# A helical minibinder on the surface of PhoU

The surface of the phosphate transport system regulatory protein PhoU covered by this binder was mostly helical, with a stretch of loop at its rim. It combined aliphatic side chains with scattered acidic and polar ones. The binder, 63 residues long, lay against it with three helices.

Target sequence: MQIEIDDRVVQLLALHQLMAVDLRLVLAVSRINNDLERIGDQAVNIAQSAQRILRHPRVKPYVDLPRMSELAEGMVRDALTAVVQRDVEMAQKILRTDDEVDRLRDQMFRELLTYMMGDSAVVFPAFELILVVKNLERIGDHATNIAEDVIYIVAGQDVRHPTVDRR

Starting binder: MDEEEEELLEAFLALFADGIVPKFVRAISEGGSPEDIEEFRKAYEKLKPLRKKWKKARKRARR

Here is the predicted structure of the unmutated complex.
């Protein structure tokens, strides 16, 4: 009787520990799936804007757009890799990269608005480029959300392993 | 994560391993050479089935 009760208590404590990790993982995975869906939708929006832009005269200042797109997609790939590997350092790097994406967004918004005001012939393609920039920035934002979820999962894991230093 | 959620994550990783977003942007920046337009079309077509798959799986997961 007492041995069976002691085994049940040990099993209950182990289940509670697993449930806490599983709960954080489940909550994080649900949010990650929402962010991935948003990223996919925004990639589709960028593709649709690209189709519309190609029907119109070119707007000159494309120099920063390829850089911004490489940063945003790299953040997505790094965020997904960080989820799979539980890599907090990669997740923290993503949070820092977002500052450059934000700077490029602001610079390109100003340039495209100025260009539209100077030449009515490019208003429509310049507006579509503004939408591309906005969608790229939103892709980066969702990647930072995923990176924050990775940190949340690992912080709970650190609580469950008391021999690991806490921050 | 259950097996279905892992499959969706891996499918999304594979999608973005090909640099799909930069391919859309390169088509804009380079003025649409035949090769760039074809890469754009291939990338765009990859998004439609995966997007539909994600929405269907999310509805089942919410149950």
């Amino acid at each position: 009787m007492q041995i069976e009760i002691d085994d049940r208590v040990v099993q209950l404590l182990a289940l509670h520990q697993l449930m806490a990790v599983d709960l954080r993982l489940v909550l994080a995975v649900s949010r990650i799936n929402n962010d991935l869906e948003r990223i996919g939708d925004q990639a589709v929006n960028i593709a649709q804007s690209a189709q519309r832009i190609l029907r119109h005269p070119r707007v000159k200042p494309y120099v920063d757009l390829p850089r911004m797109s490489e940063l945003a997609e790299g953040m997505v790939r790094d965020a997904l890799t960080a989820v799979v590997q539980r890599d907090v350092e990669m997740a923290q790097k993503i949070l820092r990269t977002d500052d450059e994406v934000d700077r490029l967004r602001d610079q390109m918004f100003r340039e495209l608005l100025t260009y539209m005001m100077g030449d009515s012939a490019v208003v429509f393609p310049a507006f579509e480029l503004i939408l591309v920039v906005k969608n790229l920035e939103r892709i980066g934002d969702h990647a930072t959300n995923i990176a924050e979820d990775v940190i949340y999962i690992v912080a709970g894991q650190d609580v469950r392993h008391p021999t690991v230093d806490r921050r | 994560m259950d097996e279905e959620e892992e499959e969706l994550l891996e499918a999304f990783l594979a999608l973005f391993a090909d640099g799909i977003v930069p391919k859309f942007v390169r088509a804009i920046s380079e003025g649409g050479s035949p090769e760039d337009i074809e890469e754009f079309r291939k990338a765009y077509e990859k998004l439609k089935p995966l997007r539909k798959k994600w929405k269907k799986a999310r509805k089942r997961a919410r149950r």

All structures and effects of swaps were inferred by computation, and none was measured. Each mutant was compared with the parent, the best design up to that point.

## The binder's middle helix

The binder bearing F24Y was predicted to perform like the parent. Phe24, in helix 2, rested on the target's Ile46 and Ala47, and tyrosine did the same. The site apparently tolerated a hydroxyl on the ring without profiting from it, and phenylalanine stayed.

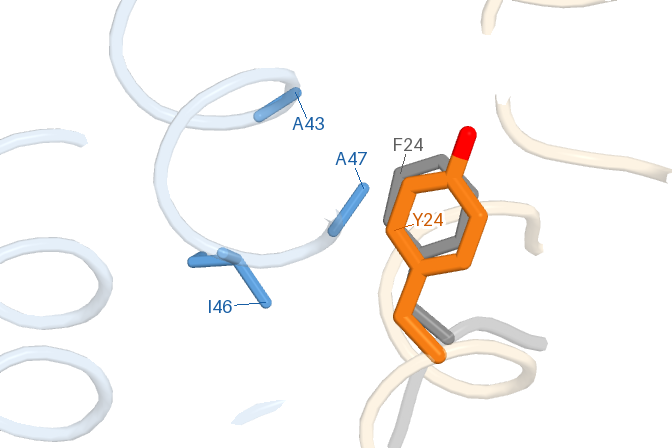
F24Y beside the target's Ala43, Ile46 and Ala47, with the old side chain gray, the new one orange and target residues blue. These views use one predicted model apiece and draw its polar contacts as dashes; the text counts only contacts that most of the models share.

The computed outcome of A27W was a loss of binding. Ala27, also in helix 2, only grazed the target's Leu54, and the tryptophan mutant could not be placed reliably. The bulky indole may have disturbed the binder's own packing, but the contacts did not reveal a cause.

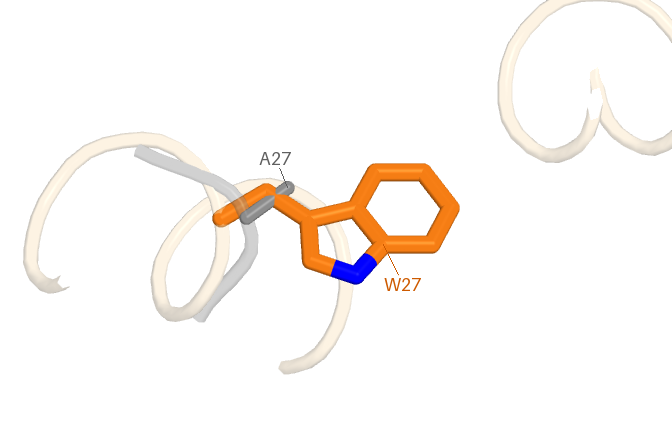
A27W, with no target residue near enough to be drawn.

V25M merited a look because it impaired predicted binding. Val25 sat against the target's Leu65, Pro66 and Ser69, whereas methionine left the binding mode uncertain. A compact, branched side chain probably fitted here better than a long, flexible one.

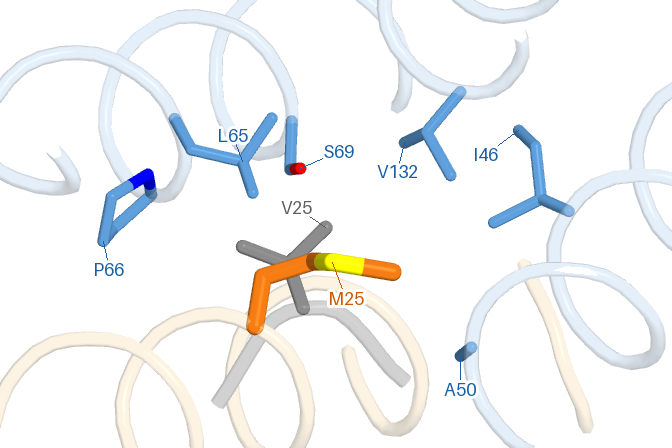
V25M among the target's Ile46, Ala50, Leu65, Pro66, Ser69 and Val132.

The S29V swap seemed to help predicted binding. Ser29, at the end of helix 2, made a backbone hydrogen bond with the target's Arg58. Valine preserved it and added packing against the target's Tyr62 and Pro66, rings well suited to a small nonpolar partner. Elsewhere, the binder's Lys55 gained a salt bridge to the target's Glu37, while the binder's Val21 left Glu73. This mutant became the parent.

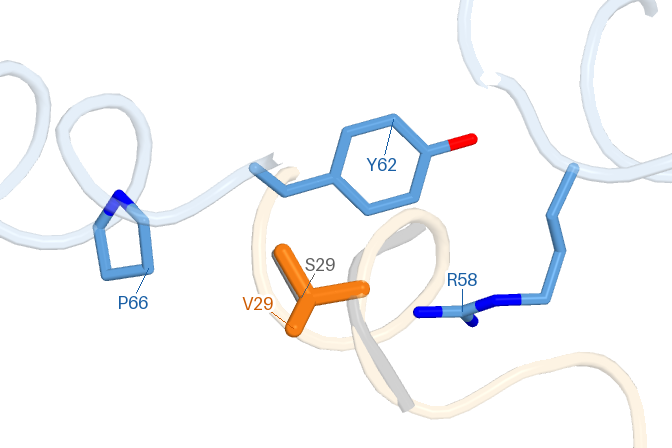
S29V with the target's Arg58, Tyr62 and Pro66.

Given F24M, modelled binding dropped. Methionine still touched the target's Ile46 and Ala47, and new contacts appeared along the binder's helix 3. Since tyrosine had been tolerated, the loss suggested that a flat, rigid ring covered this patch better than a flexible chain.

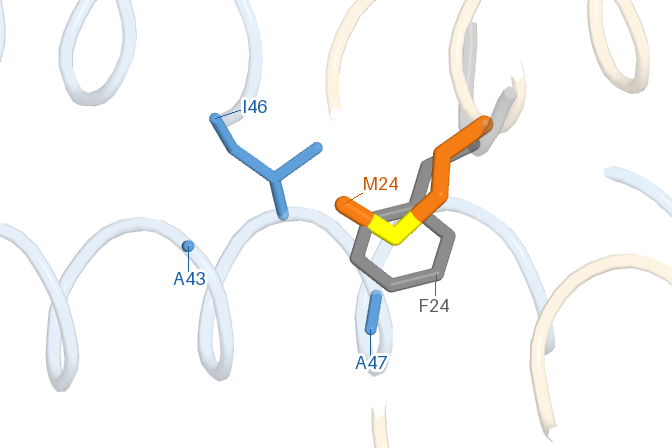
F24M against the target's Ala43, Ile46 and Ala47.

## The flanking helices and the rim

The binder bearing L47E was predicted to fall far short of the parent. Leu47, in helix 3, had lain on the target's Ala43 and Val44 in the starting design, although it had no consistent contact in the parent. Glutamate gave no dependable model of the complex, perhaps because it brought a charge to a nonpolar patch.

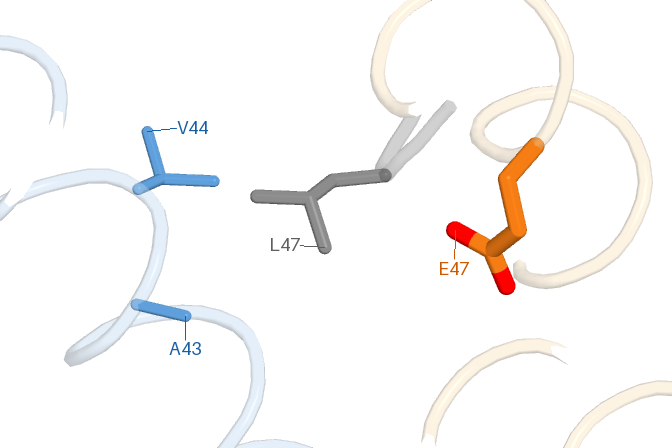
L47E, laid onto the parent's pose, with the target's Ala43 and Val44.

The computed outcome of F16Y was a large loss of binding. Phe16, in helix 1, nestled against the target's Ile39, Glu73 and Val76 and made a backbone hydrogen bond with Arg77. With tyrosine, no convincing arrangement emerged. Unlike the site at binder position 24, this one apparently had no room or partner for a hydroxyl.

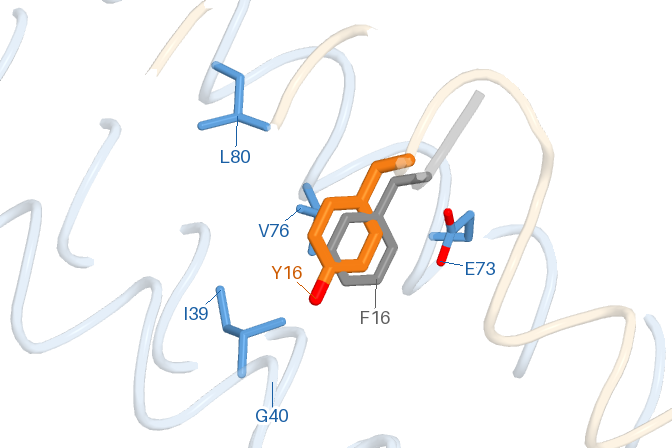
F16Y among the target's Ile39, Gly40, Glu73, Val76 and Leu80.

K55S was of interest because it did not move predicted binding. The salt bridge from Lys55, in helix 3, to the target's Glu37 disappeared, and serine merely brushed Asn33. The binder's Arg58 gained contact with the target's Ser30. The bridge seemed dispensable, as exposed ion pairs often are, but the parent kept its lysine.

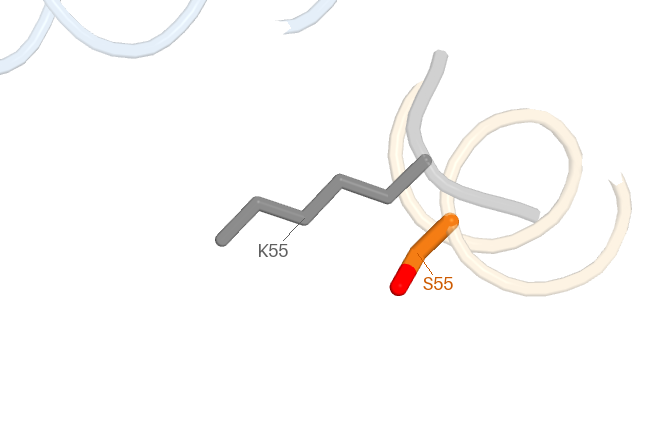
K55S, with the old binder laid onto the new pose and no target residue near enough to be drawn.

The V29E swap appeared to hurt predicted binding. Glutamate retained the backbone bond to the target's Arg58 and the contact with Pro66, but replaced packing on Tyr62 with a hydrogen bond to its backbone. The binder's Lys55 also lost its salt bridge. The new polar bond probably did not repay the lost nonpolar contact.

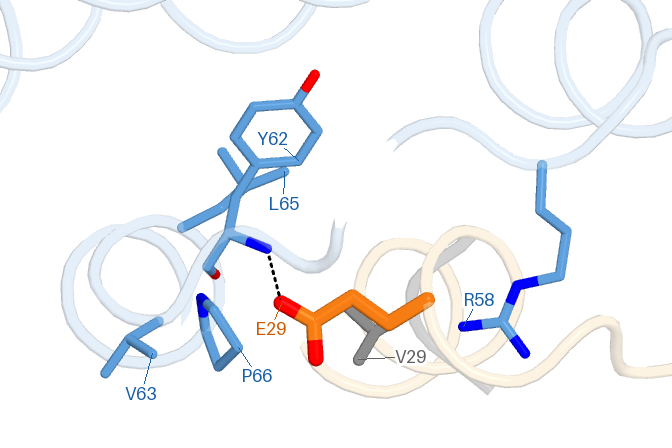
V29E with the target's Arg58, Tyr62, Val63, Leu65 and Pro66.

With F40L, modelled binding fell. Phe40, in helix 3, had no stable target contact in the parent, whereas leucine reached the target's Ala47, Ala50 and Gln51, as phenylalanine had in the starting design. The binder's Ile28 and Trp54 gained contacts too, so the contacts did not explain the loss.

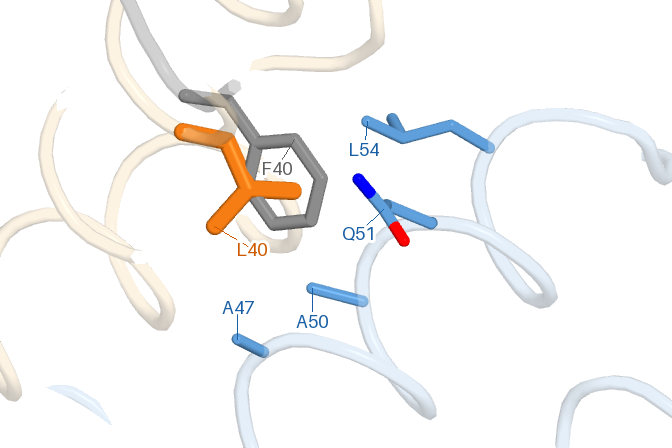
F40L beside the target's Ala47, Ala50, Gln51 and Leu54.

The binder bearing V29I was predicted to underperform the parent. Isoleucine held on to the target's Arg58 and Pro66 but touched Leu65 in place of Tyr62, and the binder's Leu9 lost the target's Val84. Serine, glutamate and isoleucine all lacked valine's packing on Tyr62, which suggested that size and shape mattered here as well as hydrophobicity.

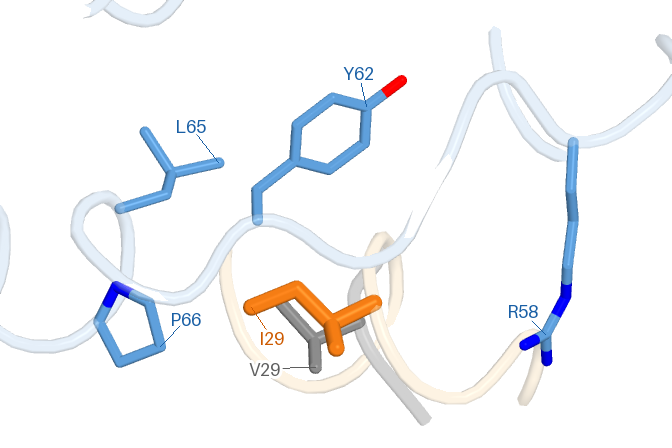
V29I with the target's Arg58, Tyr62, Leu65 and Pro66.

## The nonpolar center

The computed outcome of V25N was a severe loss of binding. Valine's seat on the target's Leu65, Pro66 and Ser69 gave way to an unresolved binding mode. Asparagine is close to valine in size but polar, so, taken with methionine, it implied that the site needed a side chain both compact and nonpolar.

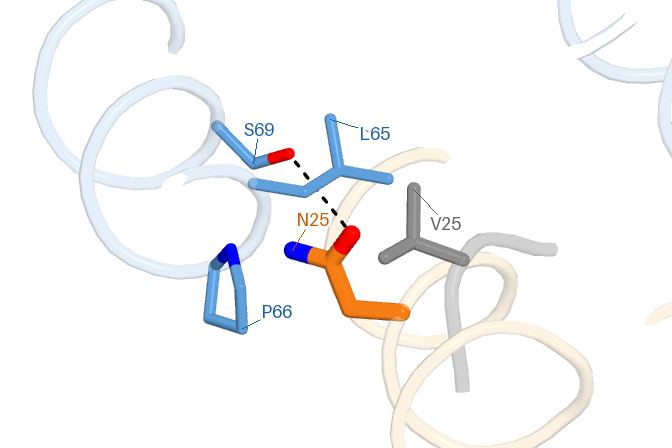
V25N beside the target's Leu65, Pro66 and Ser69.

F24L deserved attention because it weakened predicted binding. Like phenylalanine, leucine met the target's Ile46 and Ala47, and the binder's Val21 and Ile37 picked up contacts with Glu73 and Ala50. Both nonaromatic replacements had thus fared worse while touching the same residues, which strengthened the case for a ring.

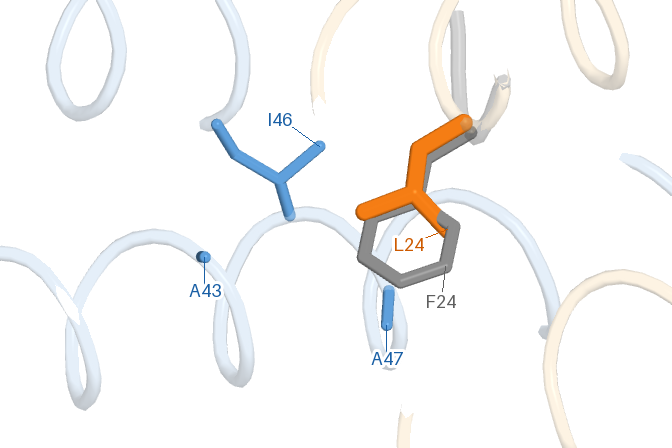
F24L against the target's Ala43, Ile46 and Ala47.

The F16N swap seemed to hurt predicted binding greatly. Asparagine still reached the target's Glu73 and Val76 but lost Ile39 and the backbone bond to Arg77, and the binder's Leu9 left Val84. Read with the tyrosine result, this pointed to a site that called for a large, wholly nonpolar side chain.

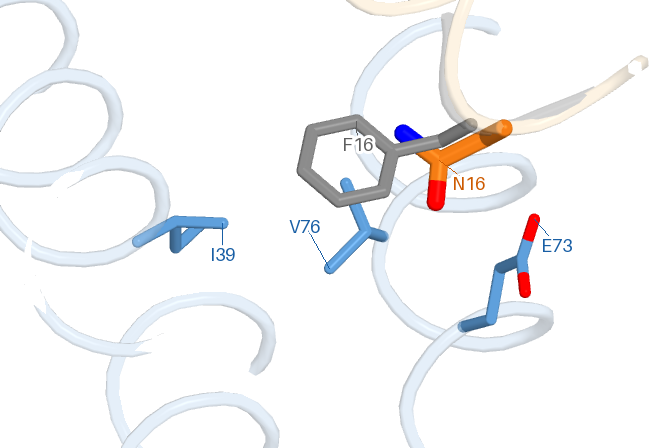
F16N with the target's Ile39, Glu73 and Val76.

## The acidic patch and the binder's loop

Given R51H, modelled binding rose sharply. Arg51, in helix 3, had formed a salt bridge with the target's Asp41 in the starting design but had no lasting contact in the parent. Histidine settled on Gly40, Asp41 and Val44 and hydrogen-bonded to Asp41. Its short, flat side chain plausibly suited the space over the glycine.

The binder also shifted. Its Phe12, Leu13 and Val29 gained the target's Gly40, Leu36 and Leu65, respectively, while contacts with Leu80 and Val84 and a backbone bond to Glu73 were lost. Some of the benefit may therefore have come from this reseating. The mutant became the parent.

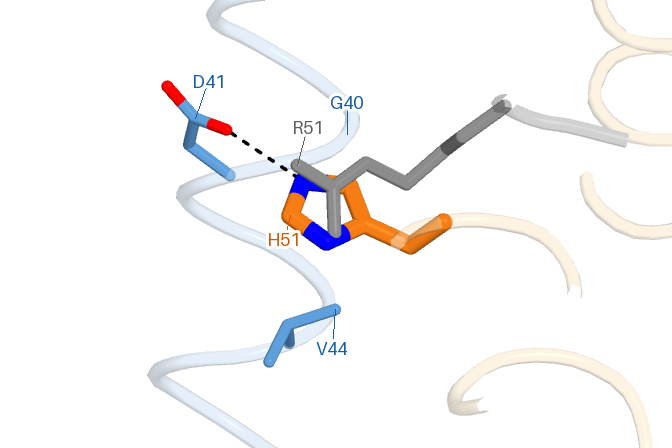
R51H with the target's Gly40, Asp41 and Val44.

The binder bearing G31H was predicted to match the parent. Gly31, in the loop after helix 2, scarcely reached the target's Arg58. Histidine leaned on Leu54 and Arg58 and hydrogen-bonded to the backbone of His56. These additions at the rim brought no clear advantage, possibly because they cost glycine's backbone freedom, and the swap was not kept.

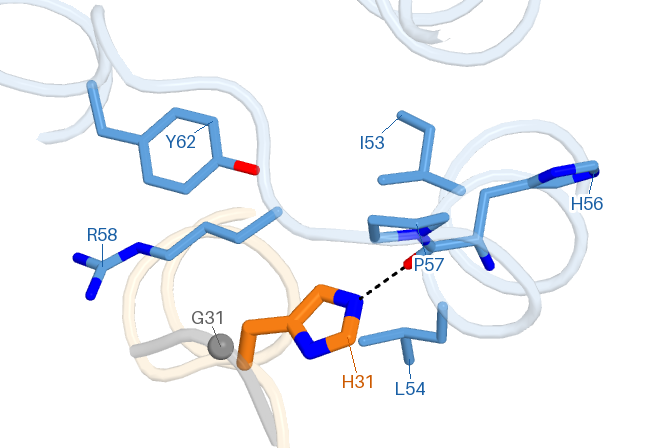
G31H near the target's Ile53, Leu54, His56, Pro57, Arg58 and Tyr62.

## What the PhoU surface favored

The best design carried S29V and R51H. It had a confidently modelled interface and was predicted to bind far better than the starting binder.

Final binder: MDEEEEELLEAFLALFADGIVPKFVRAIVEGGSPEDIEEFRKAYEKLKPLHKKWKKARKRARR

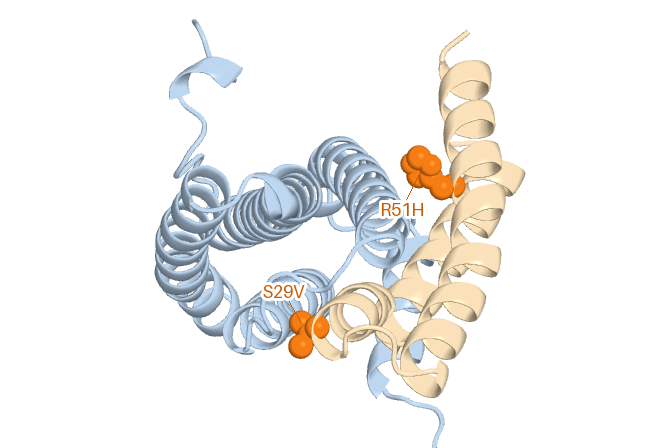
The final complex, with the target pale blue, the binder pale orange and the side chains that differ from the start as orange spheres.

The predictions favored a closely fitted nonpolar center: the binder's Phe16 on the target's Ile39 and Val76, an aromatic ring at binder position 24 on Ile46 and Ala47, and Val25 against Leu65 and Ser69. They also favored keeping the binder's Phe40 over the target's Ala47 and Ala50, and Leu47 over Ala43 and Val44. Toward the edges, they preferred valine at binder position 29, beside the target's Pro66, and histidine at 51, bonded to Asp41.

Basic residues of helix 3 faced the target's Glu37 in the final model, although Lys55 had appeared replaceable before the binder shifted. The predictions disfavored polar or charged replacements at binder positions 16, 25, 29 and 47, longer side chains at 25 and 29, tryptophan at 27, and aliphatic substitutes for the rings at 24 and 40. Added contacts alone were a poor guide to predicted binding.